Q: What are the target and the starting design?

A: The target is a class 2 adenylate cyclase from Leeuwenhoekiella: MYEVELKVKLEDYYATRKNILKIQPTSTILYEYFDRYYDLNNTLTSSEQELRLRTKTNLVTSQESHFLTFKDSPFDLYSKSKPEFESEIIDPIAIDSLLKKLNYKESLSYKKNCEVFNVVFENNELEVSLVKIRGLKDSFLEVETLSETLNNTSNLLKILHRYLTEIKLSESQICTAYYVDMFKEVREAE

The starting design is a 65-residue minibinder: MTKEELENEVKAYKNFYESEFDDFDTPDNFRDLYKSLLEYFKALIKRTGGSVTDEELEELMEKYF

Q: Where does the binder sit?

A: Its first two helices and the loop between them cover a site made of a target helix, carrying Y13, Y14, R17 and K18, and neighbouring strands, carrying T28, L30, N113, E115 and K132. Target loops add L59, V60 and R134. All structures and outcomes here come from computer prediction, not measurement. Each variant is a mutation of the binder, compared with the reference, meaning the best design so far.

Q: What does L33Q, in helix 2, do?

A: It is predicted to weaken binding greatly. Binder L33 only grazes target Y14 and R17, yet with glutamine the model finds no reliable placement for the binder. Such light contacts hardly explain the loss. Leucine may support the binder's own hydrophobic core, where a polar amide would fit poorly.

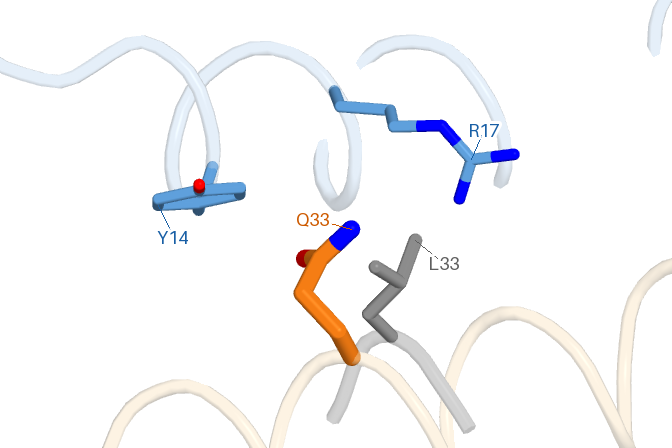
L33Q beside target Y14 and R17, with the old side chain in gray, the new one in orange and target residues in blue. Only one of the repeated predictions is pictured each time, with dashes for its possible hydrogen bonds; the text follows the consensus of the predictions, so the two can differ.

Q: And Y17E, in helix 1?

A: Predicted affinity is far lower. Binder Y17 lies against target Y13, Y14 and R17 and hydrogen bonds to R17 and E115. With glutamate, the complex becomes uncertain. An acid might seem a good partner for arginine, but it gives up the ring's packing surface and may be repelled by target E115.

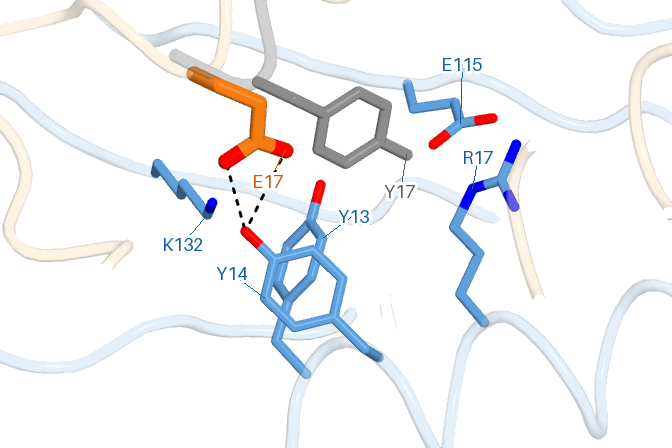
Y17E among target Y13, Y14, R17, E115 and K132.

Q: How does F16M fare?

A: Predicted affinity drops sharply. Binder F16, in helix 1, rests on target L30, L59, N113, C114 and E115, while the methionine variant has no dependable binding position. Methionine is also hydrophobic, so the inference is that this patch needs the flat, rigid shape of a ring.

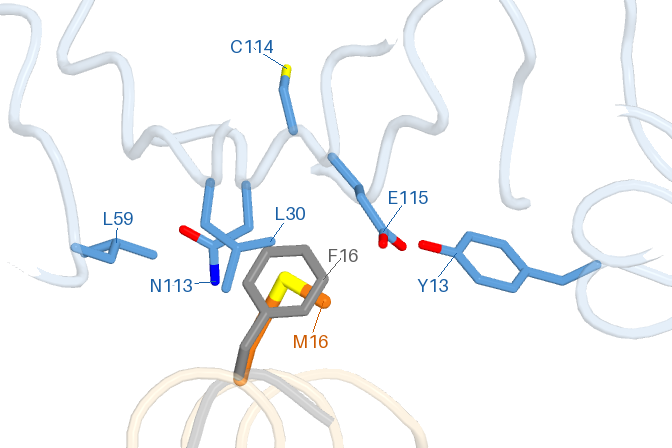
F16M with target L30, L59, N113, C114 and E115.

Q: What about F24W, in the loop?

A: It is predicted to strengthen binding, and this variant becomes the reference. Old and new rings both just brush target Y14, but the adjacent binder D23 gains a hydrogen bond to that tyrosine. The larger ring may help indirectly, by settling the loop in a shape that presents D23.

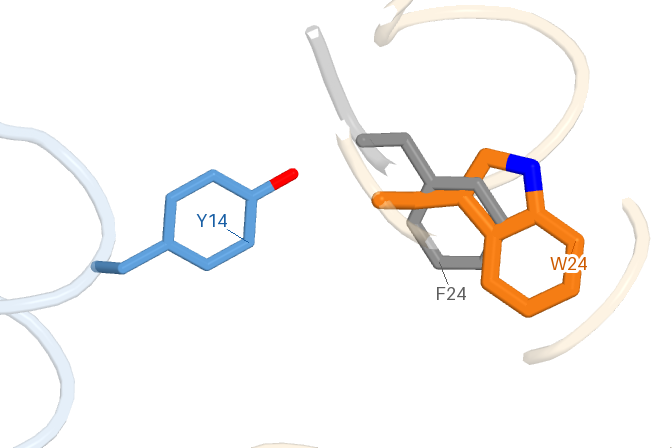
F24W near target Y14.

Q: What happens with Y13T?

A: Predicted affinity is much lower. The binder's Y13, in helix 1, packs against target L30, and threonine leaves the binder without a convincing fit. A short, beta-branched side chain probably cannot cover that leucine, and it is also less favorable in a helix.

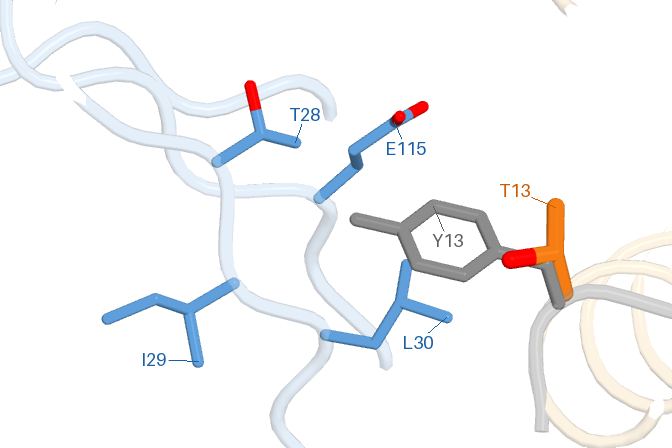
Y13T with target T28, I29, L30 and E115.

Q: And Y40N, in helix 2?

A: Predicted affinity is higher, so Y40N joins F24W in the reference. Binder Y40 packs on target T28 and hydrogen bonds to its backbone, whereas asparagine makes only glancing contact with target R17, L21 and T28. Elsewhere, binder Y17 gains packing on target E115. The contacts at position 40 do not explain the gain, though removing a bulky ring may let the binder seat better.

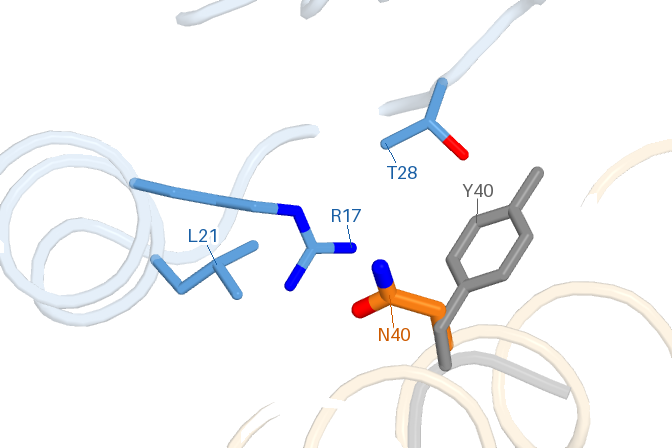
Y40N facing target R17, L21 and T28.

Q: What does E20Y do?

A: Predicted affinity is about the same, and E20 stays. This helix 1 glutamate forms a salt bridge with target R134, and both packs against and hydrogen bonds to target N113. Tyrosine keeps the N113 packing and hydrogen bonds to R134 instead. Binder Y17 loses its packing on target E115, and binder F21 its packing on target Y14. The charge appears dispensable when another polar group can meet the arginine.

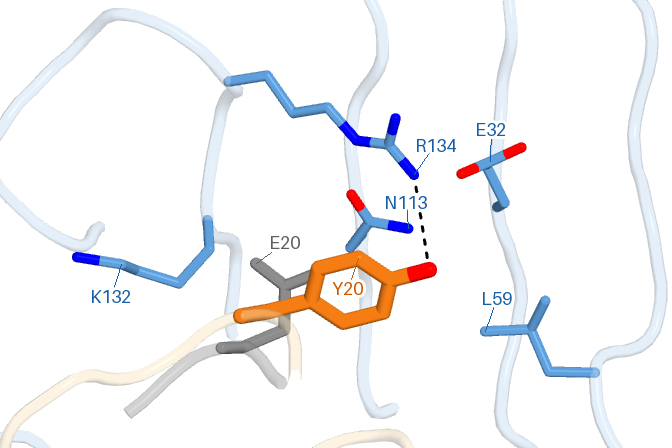
E20Y with target N113, K132 and R134.

Q: How about A12F?

A: It is predicted to weaken binding severely. Binder A12, in helix 1, sits against target V60, and with phenylalanine no trustworthy complex emerges. Although a ring could suit valine chemically, there is probably room for little more than a methyl group.

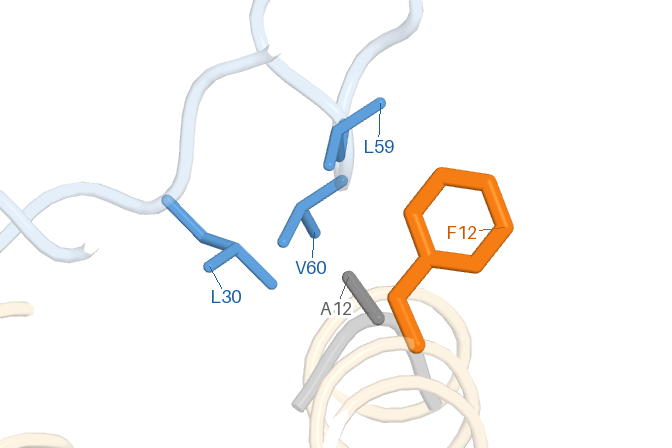
A12F opposite target L30, L59 and V60.

Q: And N29T, in helix 2?

A: Predicted affinity is essentially unchanged, so the reference keeps N29. Both small polar residues pack on target Y14. Binder E20 gains contact with target K132, while binder F16 loses its packing on target L59, and binder Y17 on target Y13 and E115. These shifts bring no net benefit.

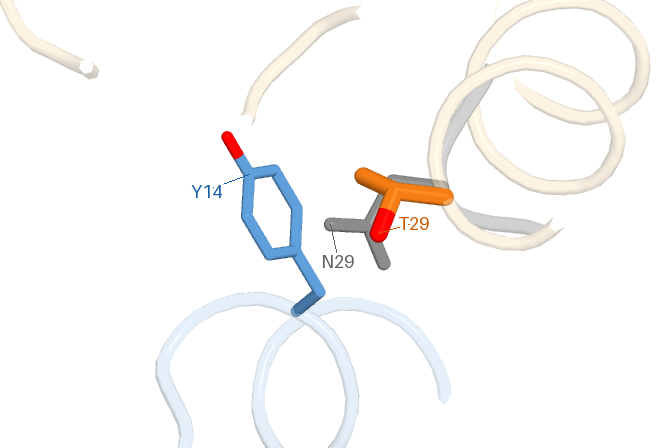
N29T beside target Y14.

Q: What comes of A12K?

A: Predicted affinity is far lower. Alanine's snug contact with target V60 gives way to a binder that cannot be placed with confidence. Lysine is flexible and charged, phenylalanine rigid and nonpolar, so their shared bulk is the likeliest problem.

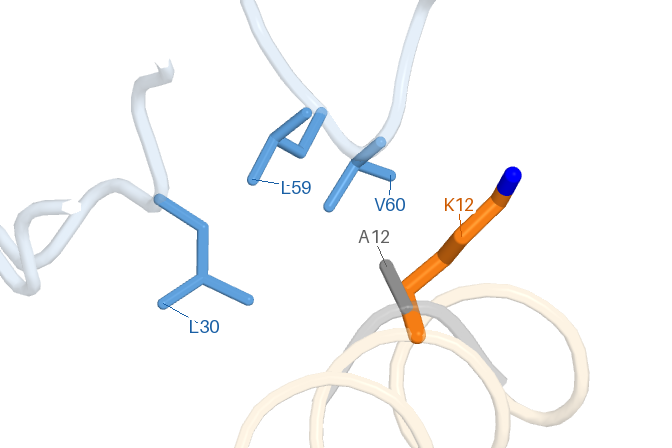
A12K opposite target L30, L59 and V60.

Q: What is the effect of F16I?

A: It is predicted to weaken binding substantially. The ring's packing across target L30, L59 and N113 to E115 is replaced by no well-defined arrangement. Together with methionine, isoleucine suggests that an aliphatic side chain, branched or not, cannot stand in for an aromatic one here.

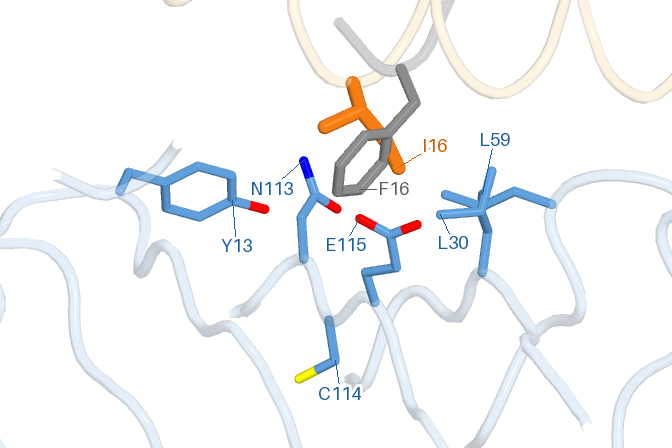
F16I with target L30, L59, N113, C114 and E115.

Q: And Y17D?

A: Predicted affinity falls steeply. In the reference, binder Y17 packs on target Y13, Y14 and E115 and hydrogen bonds to target R17 and E115. Aspartate, like glutamate, leaves the docking unresolved. Both acids remove the ring and add negative charge near E115, so these variants cannot tell us which matters more.

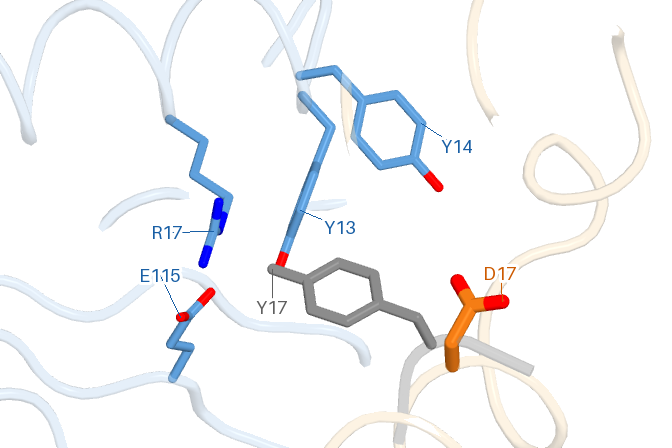
Y17D among target Y13, Y14, R17 and E115.

Q: What about E56D, in helix 3?

A: Predicted affinity holds about level, and the mutation is not kept. Neither acid makes lasting contact with the target, so shortening the side chain while keeping its charge would be expected to matter little. Binder Y17 loses its packing on target E115, with no evident cost.

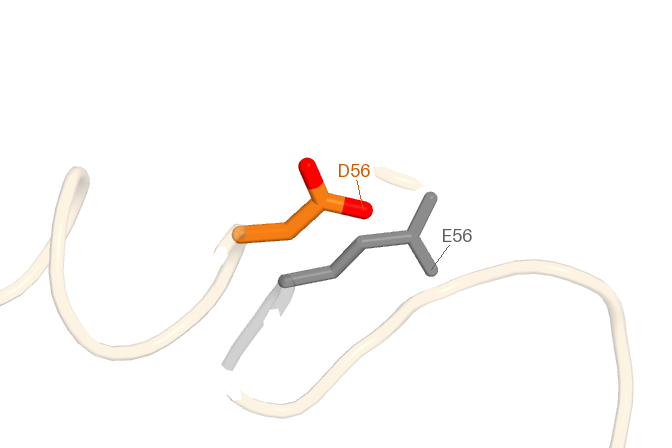
E56D, with no target residue close enough to be drawn.

Q: How does F16Y fare?

A: It is predicted to strengthen binding, and enters the reference alongside F24W and Y40N. Tyrosine keeps the packing on target L30, N113 and E115, though not on L59 or C114. Elsewhere, binder W24 and L33 now pack on target Y14, and binder L37 on target R17, while binder E20 loses its packing on target N113.

Unlike methionine and isoleucine, tyrosine preserves the ring. Its hydroxyl may suit this partly polar patch, but it shows no hydrogen bond here, so the gain may come from closer seating against the target helix.

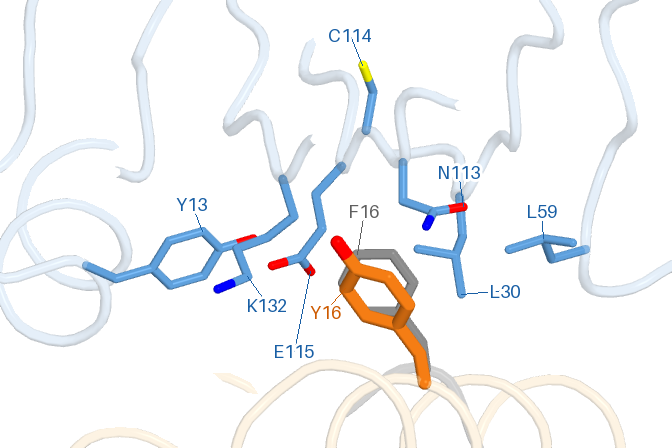
F16Y with target L30, L59, N113, C114 and E115.

Q: And N40Q?

A: Predicted affinity is higher, and Q40 is carried forward. In the current reference, binder N40 packs on and hydrogen bonds to target T28. Glutamine does both, and adds a hydrogen bond to target R17 and packing on target L21. Its extra methylene apparently lets the amide bridge the target's helix and strand without the bulk of the original tyrosine.

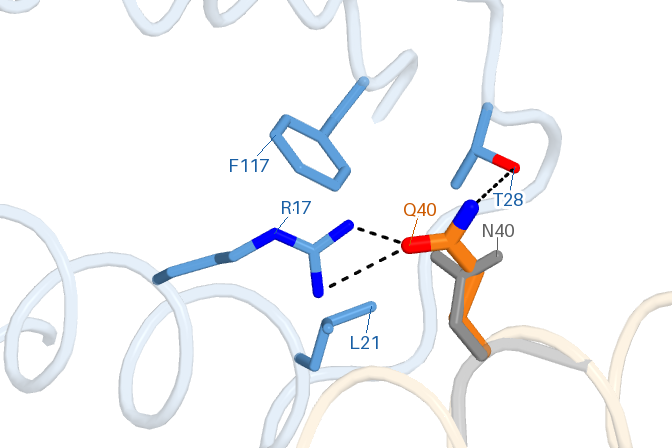
N40Q with target R17, L21, T28 and F117.

Q: What does L37W do?

A: It is predicted to weaken binding, so L37 stays. This helix 2 leucine packs on target R17, which tryptophan scarcely touches. Binder W24 and D32 also lose their packing on target Y14. There are apparent compensations: binder Y16 gains packing on target L59 and hydrogen bonds to the backbone of N113 and C114, and binder D32 moves away from the like charge of target D12. The large ring may shift the binder off the target helix, costing more than these changes return.

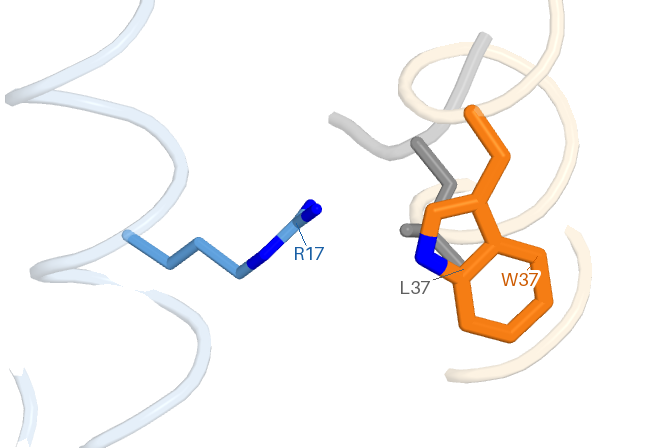
L37W beside target R17.

Q: And F21L, in the loop?

A: Predicted affinity barely changes, and the reference keeps F21. Leucine retains the ring's packing on target Y13 and K132 and adds target Y14. Binder Y16 again gains the L59 contact and the backbone hydrogen bonds to target N113 and C114, while binder D32 moves away from target D12 and loses its packing on target K18. A nonaromatic hydrophobic residue seems sufficient at position 21.

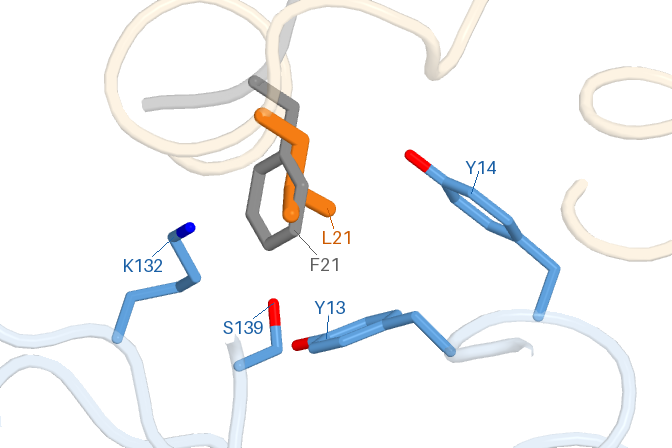
F21L with target Y13, Y14, K132 and S139.

Q: Which design is best overall?

A: The one carrying F16Y, F24W and Y40Q, the last reached by way of asparagine. Its predicted affinity is far higher than the starting design's, and its interface is modelled with confidence.

Its sequence is: MTKEELENEVKAYKNYYESEFDDWDTPDNFRDLYKSLLEQFKALIKRTGGSVTDEELEELMEKYF

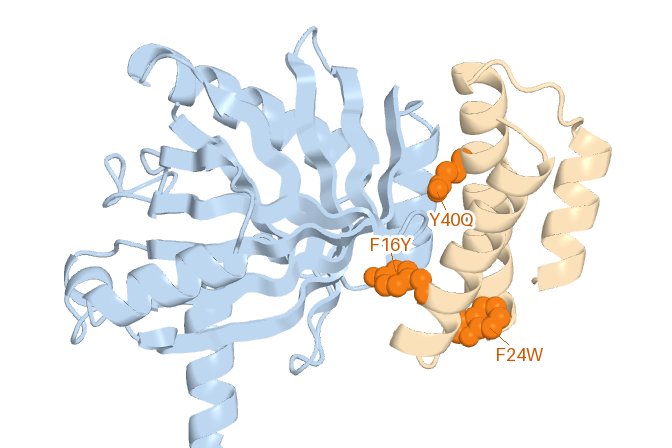
The final complex, with the target in pale blue, the binder in pale orange and the side chains that differ from the start as orange spheres.

Q: What does this target want from a binder?

A: The predictions favor an aromatic face on helix 1: binder Y13 over target L30, Y16 over target L30, N113 and E115, and Y17 hydrogen bonding to target R17 and E115. Next to them, position 12 should stay small against target V60.

In the binder's loop, they favor tryptophan at 24, which joins D23 around target Y14. In helix 2, they favor leucines at 33 and 37, against target Y14 and R17, and glutamine at 40, linking target R17, L21 and T28. Binder positions 20, 21, 29 and 56 each tolerate the one substitution tried.

The changes to avoid, on these predictions, are bulk at binder positions 12 and 37, threonine at 13, aliphatic residues at 16, acids at 17 and a polar amide at 33.